The starting design is an antibody Fv that sits across a largely helical face of a DUF5615 domain-containing protein from Halobacteria. Every structure and binding outcome here is computed, and none has been measured.

Target: MEYRVLVDENTSPRVAETLRGKGITAEHVHGVLSQGADDDSIATFARTNGYVVLTHDADFLDMEVRDDVPVFYYADDTMDTYAIADRVAAVIELVPDPTDLPPVVNVNEWE

Starting design: VH: QVQLVQSGAEVKKPGASVKVSCKAFGYTFTDHLIHWVRQAPGQGLEWVGWIYPSEGNTNYAQKFQGRVTMTRDTSISTAYMELSRLRSDDTAVYYCARLDDDGQYLAIWGQGTMVTVSS VL: DIQMTQSPSSVSASVGDRVTIACRASESVGISLNWYQQRPGKAPQLLIYAASNLQSGVPSRFSGSGSGTDFTLTINSLQPEDFATYYCQQDFYQNYTFGGGTKLEIK

A model of the two together, with the target as the first chain:
Amino acid sequence: MEYRVLVDENTSPRVAETLRGKGITAEHVHGVLSQGADDDSIATFARTNGYVVLTHDADFLDMEVRDDVPVFYYADDTMDTYAIADRVAAVIELVPDPTDLPPVVNVNEWE
Amino acid sequence: QVQLVQSGAEVKKPGASVKVSCKAFGYTFTDHLIHWVRQAPGQGLEWVGWIYPSEGNTNYAQKFQGRVTMTRDTSISTAYMELSRLRSDDTAVYYCARLDDDGQYLAIWGQGTMVTVSS
Amino acid sequence: DIQMTQSPSSVSASVGDRVTIACRASESVGISLNWYQQRPGKAPQLLIYAASNLQSGVPSRFSGSGSGTDFTLTINSLQPEDFATYYCQQDFYQNYTFGGGTKLEIK
């Protein structure tokens, strides 16, 4: 299985384009969902289309919200587009099959 | 303003190669993919591929694998598309294009470069 | 690469008419389907993204629907400026694919 990454609304859309440039399929929620989509809609879309959600929103880590959708989480709000994309790419290199991914991966721990 | 400016028209014989340039203005060149799309006279749009200027990675449509090479020079904010072993059905306008700032659709288009392949 | 098939390839219509254009993908693209309008001698411009979302500044007479493999662009009450060529385009995969186009001509 190849990764599909869904960048949530609290992360810059440029992260998705940067991931694509690194060979990782990615979309930003604004390119695939209506503005103002809630977390349930994001989780449903990600599950239906096989996405891993990239988020800065700790509320998304709640089991009831993410509903088995795997998550790349970053806590450091000072990371720029390249830093976020580099961390995600590093995790994907180490875990090439998304079905082997832990439910939540804190990408900051992969410095 | 954000702008893509392409090199001028080319006339080539079958079997030759052509290299089209695309210079970026008004944004950080390495932040965005450069896509190439062609359109034969009176025909539809055909995606050729993209280059990621920051790292030089490329992704090509299957039809062009082995004939297209995309490169860039970040020092002059310029992308290139080279198409080899030209055939008459490669006659087309070749556009470079960039997605909008949100990465959703092809928003910024160059003016196009006409490449004519004839005997 | 995914194939995108548009129908019809051309349509003649009058101002005020309703026109429907179909796009079929060779495999599912979810809702990752865009519609572009191209006027003669101009670069394409986005009308609809993600199958059904109207781009800012596009008149409400345009609408899109569909998911998976079957998609539709509808233009209600055609205006003179709507006579152009329309393309669907999938971006579900990194290898983009355009449909063959539908030329909308004045009757």

Residues are numbered sequentially along each chain, without an antibody numbering scheme. The heavy chain follows a target helix: heavy-chain D31 and E55 form salt bridges with target R14 and K22, while heavy-chain L33, W50 and Y52 cover the stretch between. Light-chain I31 and A50 rest on target F45 and V32.

What happens with heavy-chain S54R and light-chain G30F?

Result: Predicted binding is stronger, and this variant becomes the incumbent. Serine only grazes target Y82, whereas arginine lies against it. Glycine hardly reaches target N49, whereas phenylalanine meets target F45. Both larger side chains plausibly fill open space, though neither can be credited alone.

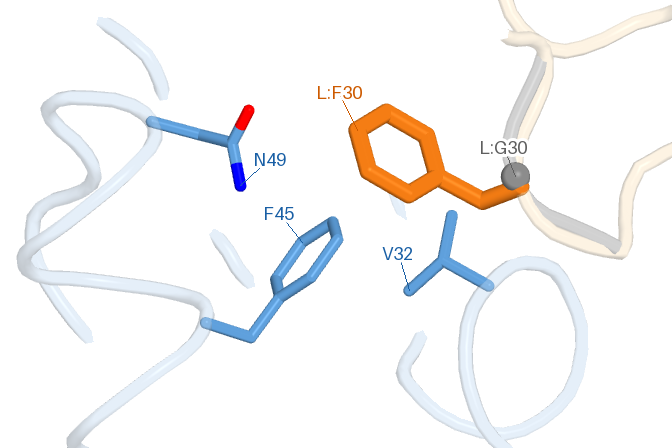
Light-chain G30F by target V32, F45 and N49, with the old binder laid onto the new pose (old side chain gray, new orange, target blue). In every panel, a dashed line is a polar contact in that particular model; the text follows the consensus of the predictions, so the two can differ.

Does moving a branch point matter, as in heavy-chain L99I?

Result: The swap is a predicted gain and joins the incumbent. Both isomers touch target E17, so the local contact does not explain it. Farther away, light-chain I31 and S32 gain backbone hydrogen bonds to target G31, suggesting a shift in how the antibody sits.

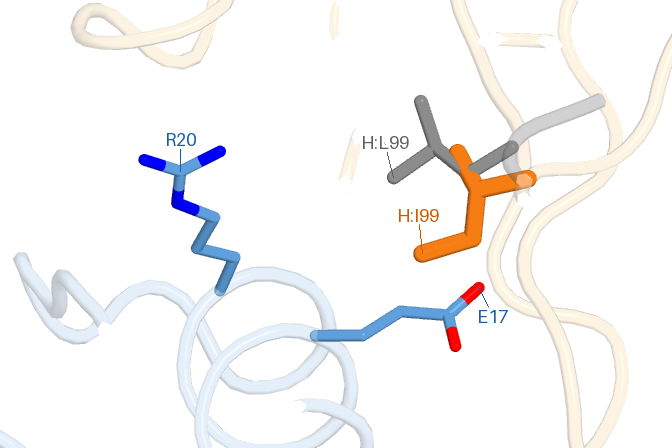
Heavy-chain L99I beside target E17 and R20.

What if two acids become methionines, through heavy-chain E55M and D102M?

Result: The modelled interaction gets weaker. Heavy-chain position 55 loses its salt bridge to target K22, while position 102 only brushes target P13 either way. The lost charge pair is the likelier cause, even though the swap also removes an acid near target D86.

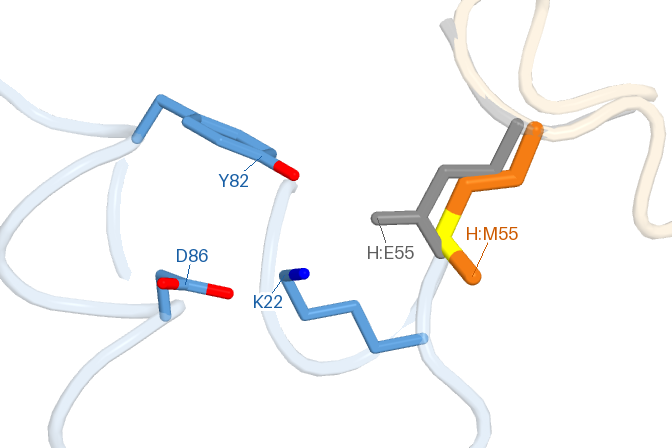
Heavy-chain E55M with target K22, Y82 and D86.

How do heavy-chain L33P and Y52F fare?

Result: Predicted binding is far weaker. Leucine contacts target E17 and hydrogen-bonds to it through the backbone. Proline, which has no amide hydrogen, loses that bond and most of the contact. Phenylalanine still covers target G21, so suspicion falls mainly on proline.

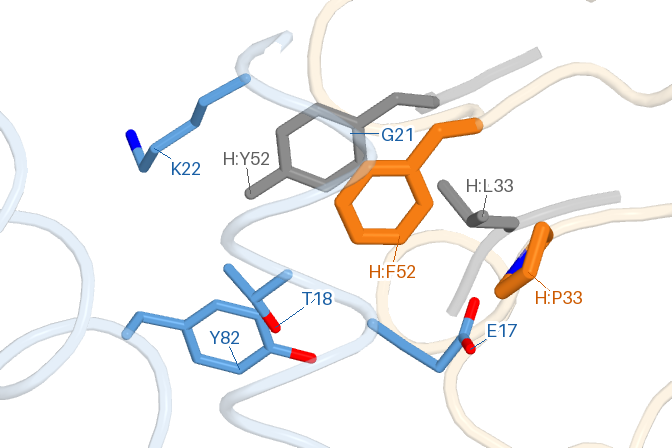
Heavy-chain L33P and Y52F near target E17, T18 and G21.

And light-chain I31L with Y49T?

Result: Predicted binding is about the same, so the incumbent stays. Leucine keeps isoleucine's backbone bond to target G31 and its contacts with target V32 and L33. Threonine gives up only tyrosine's faint touch on target Q35.

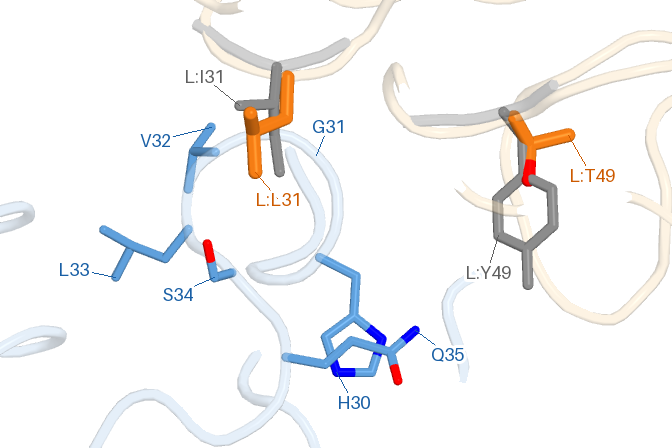
Light-chain I31L and Y49T along target G31, V32, L33 and Q35.

What comes of pairing heavy-chain L33F with Q104L?

Result: The pair is computed to be unfavorable. Phenylalanine spreads over target E17, T18 and G21, but the bonds from heavy-chain positions 32 and 33 to E17 disappear. Leucine replaces glutamine's bond to the target P13 backbone with nonpolar contact. Broader contact apparently fails to repay the rearranged bonds.

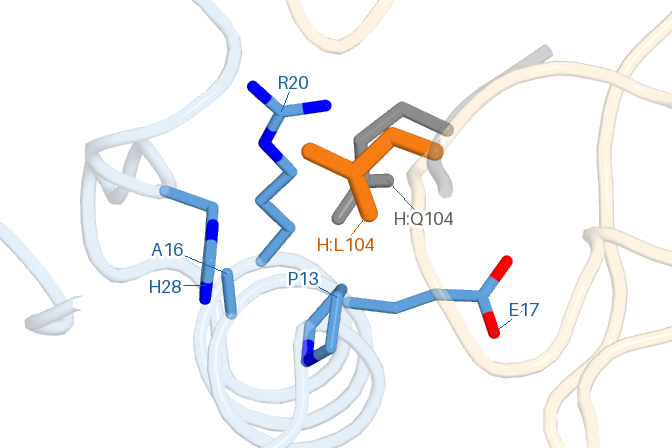
Heavy-chain Q104L among target P13, E17 and R20.

What about heavy-chain L33H alone?

Result: It brings a large predicted loss. Histidine keeps the backbone bond to target E17 and even adds a bond, but heavy-chain H32 and E55 lose their packing against target E17 and K22. A polar ring may fit this spot less comfortably than leucine, unsettling its neighbors.

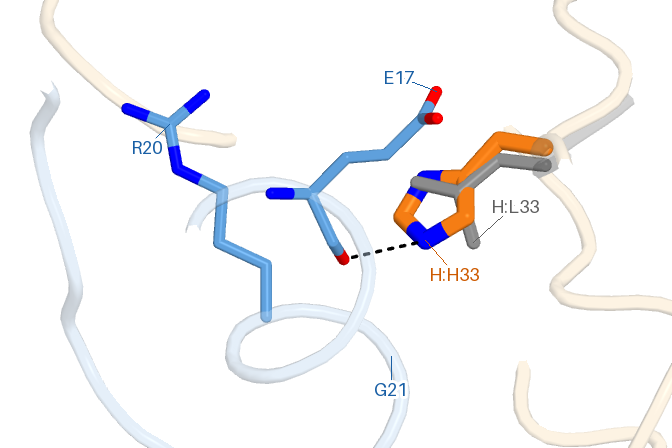
Heavy-chain L33H against target E17, R20 and G21.

Does removing a charge with heavy-chain D101Q make a difference?

Result: The modelled interaction is essentially unchanged, and the swap is not kept. Aspartate skims target S12 and R14, while glutamine settles against R14. Closer contact may simply offset the lost attraction to arginine.

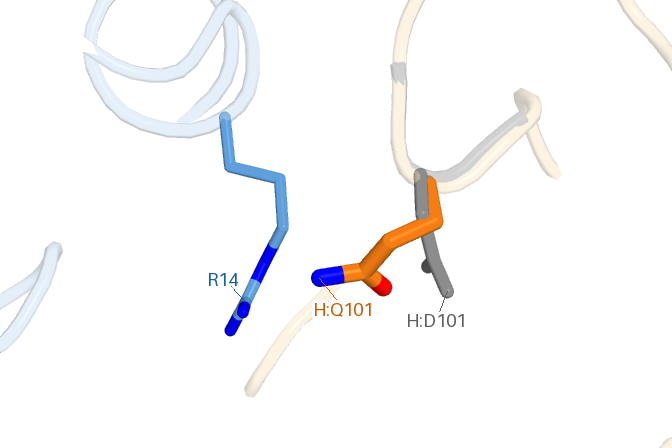
Heavy-chain D101Q next to target R14.

Where do heavy-chain E55W and Q104E lead?

Result: Predicted binding is much weaker. The swaps remove the acid paired with target K22 and the amide bonded to the target P13 backbone. The variant cannot be placed reliably, so its new contacts offer no explanation.

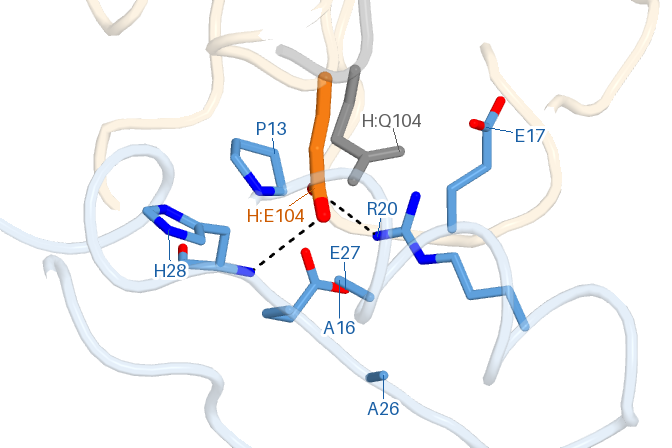
Heavy-chain Q104E with target P13, R20 and E27.

How about heavy-chain H32Y with light-chain D91Q?

Result: This is a predicted loss. Tyrosine stays on target R14 but drops histidine's bond to target E17, and heavy-chain L33 loses its own bond there, although other residues pick E17 up. Light-chain position 91 keeps its backbone bond to target R20, which points toward the heavy-chain swap.

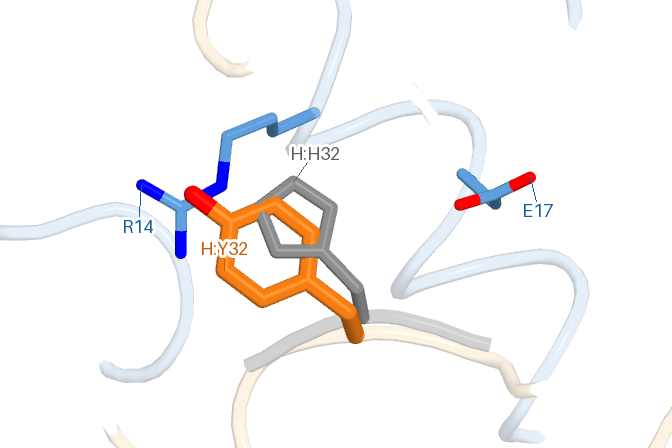
Heavy-chain H32Y beside target R14 and E17.

What do heavy-chain W50Y and Q104K do together?

Result: The modelled interaction gets far weaker. Tryptophan's broad contact with target R20 and G21 gives way to a hydrogen bond to the R20 backbone. Lysine leaves target P13 for a salt bridge with target E27, but lies close to positive R20. Lost surface and repulsion could both contribute.

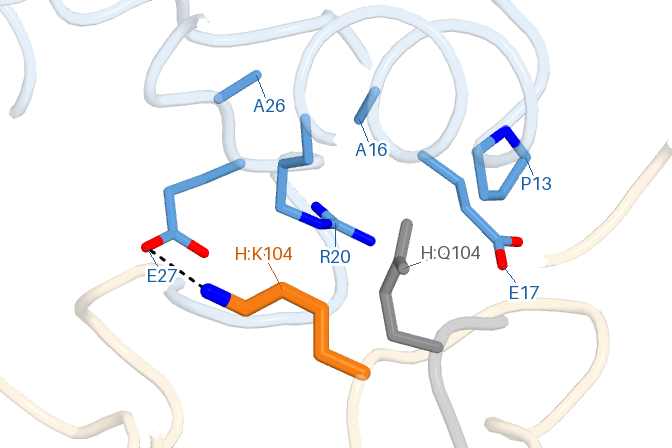
Heavy-chain Q104K near target P13, R20 and E27.

What follows from light-chain V29T and F30L?

Result: Predicted binding weakens. Leucine touches target F45 but lacks phenylalanine's contact with target V32, and threonine loses valine's glancing contact with target G31. Light-chain I31 also loses its backbone bond to G31, so the loop may sit less snugly.

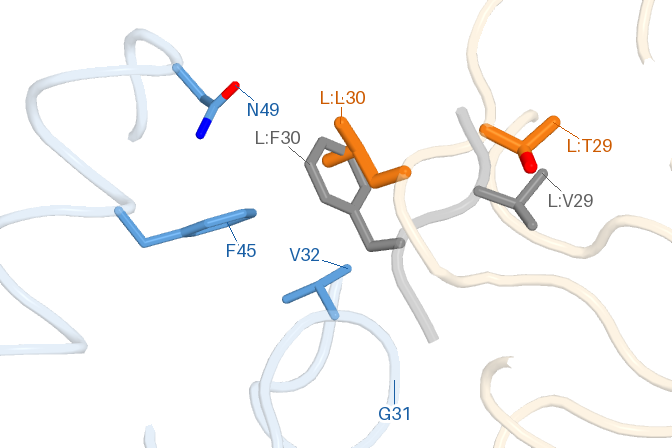
Light-chain V29T and F30L by target G31, V32 and F45.

What is the effect of light-chain Y49N and F92Y?

Result: Predicted binding holds about level, and the incumbent remains. Asparagine surrenders only a marginal contact with target Q35. The new tyrosine keeps phenylalanine's contacts and adds hydrogen bonds to target R4 and Y51, which may be worth little more than bonds to water.

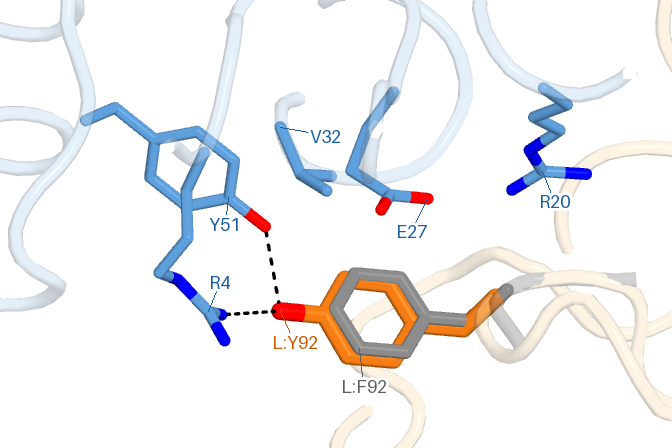
Light-chain F92Y among target R4, E27 and Y51.

How does the interface respond to light-chain S32K?

Result: The swap is computed to be unfavorable. Serine nestles against target G31. Lysine retains a hydrogen bond there and reaches target V32, but the backbone-to-backbone bonds from light-chain positions 31 and 32 are gone. The long side chain probably suits this close approach poorly.

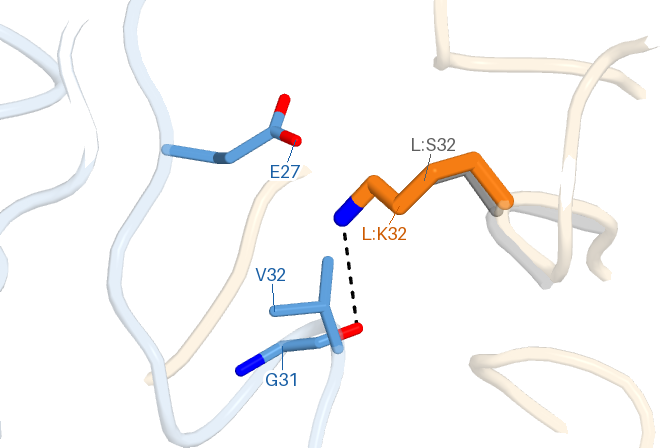
Light-chain S32K by target E27, G31 and V32, with the old binder laid onto the new pose.

And heavy-chain H32K with Q104V?

Result: The predicted loss is large. The swaps remove side chains that hydrogen-bond to target E17 and the target P13 backbone. No dependable binding arrangement emerges, leaving the cause unresolved.

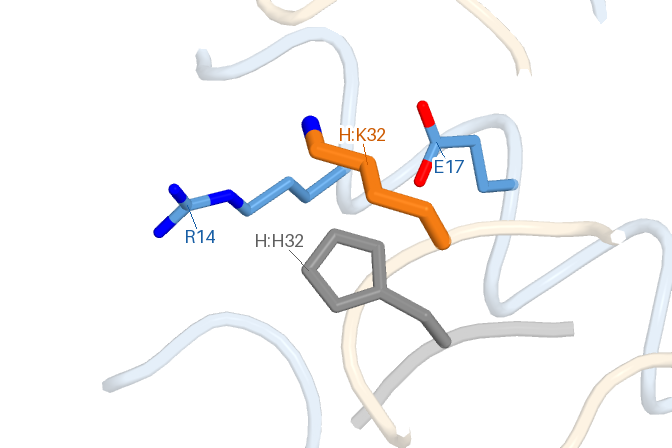
Heavy-chain H32K with target R14 and E17.

What if heavy-chain Q104E comes with heavy-chain L33I?

Result: The modelled interaction gets weaker. Isoleucine preserves leucine's contacts with target E17. Glutamate leaves target P13 and pairs with target R20, but approaches negative target E27, while light-chain D91 and F92 lose their backbone bonds to R20. The new salt bridge may cost more than it supplies.

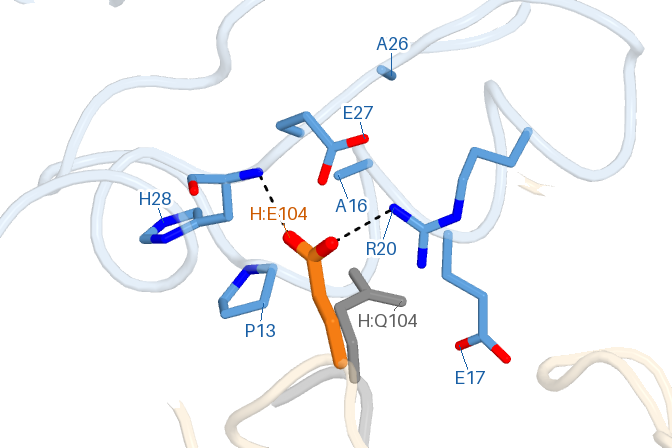
Heavy-chain Q104E near target R20, E27 and H28.

How do heavy-chain I99P and light-chain F92L fare?

Result: Predicted binding is stronger, and both swaps enter the incumbent. Proline keeps the contact with target E17, and leucine stays on target E27 while giving up target V32 and a backbone bond to target R20. Heavy-chain Q104 now rests on target E17 and R20, and light-chain F30 reaches target N49, although the backbone pairing with target G31 is lost. Proline may stiffen its loop helpfully, but neither swap is tested alone.

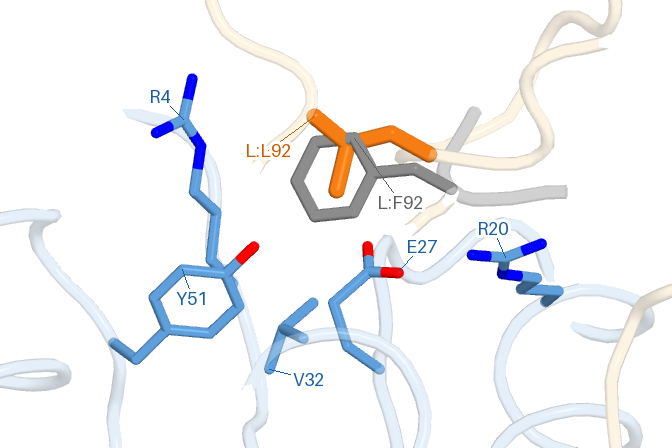
Light-chain F92L beside target R20, E27 and V32.

This variant is the best overall, with predicted binding far stronger than the starting design's. It carries heavy-chain S54R and L99P (by way of isoleucine), plus light-chain G30F and F92L.

Final design: VH: QVQLVQSGAEVKKPGASVKVSCKAFGYTFTDHLIHWVRQAPGQGLEWVGWIYPREGNTNYAQKFQGRVTMTRDTSISTAYMELSRLRSDDTAVYYCARPDDDGQYLAIWGQGTMVTVSS VL: DIQMTQSPSSVSASVGDRVTIACRASESVFISLNWYQQRPGKAPQLLIYAASNLQSGVPSRFSGSGSGTDFTLTINSLQPEDFATYYCQQDLYQNYTFGGGTKLEIK

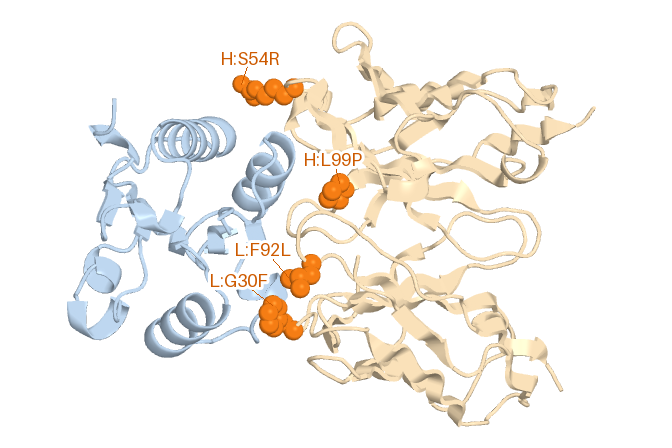
The final complex, with the target pale blue, the binder pale orange and side chains that differ from the start as orange spheres.

So what does this target want from a binder? Along its helix, the predictions favor heavy-chain histidine at 32 and leucine at 33 holding target E17, tryptophan at 50 over target R20 and G21, and acids at 31 and 55 facing target R14 and K22. At heavy-chain 99, they prefer isoleucine to leucine, and prefer proline further when it comes with light-chain L92. They also favor, as a pair, heavy-chain R54 on target Y82 and an aromatic ring at light-chain 30 over target V32 and F45. Nearby, a small serine at light-chain 32 suits target G31.

The predictions discourage rings at heavy-chain 33 and lysine at light-chain 32. They also favor keeping neutral, polar glutamine at heavy-chain 104, where either charge meets a like charge in target R20 or E27, though every swap there comes with another. Extra hydrogen bonds and salt bridges bring no assured predicted gain, especially when they disturb the contacts around target E17 and R20.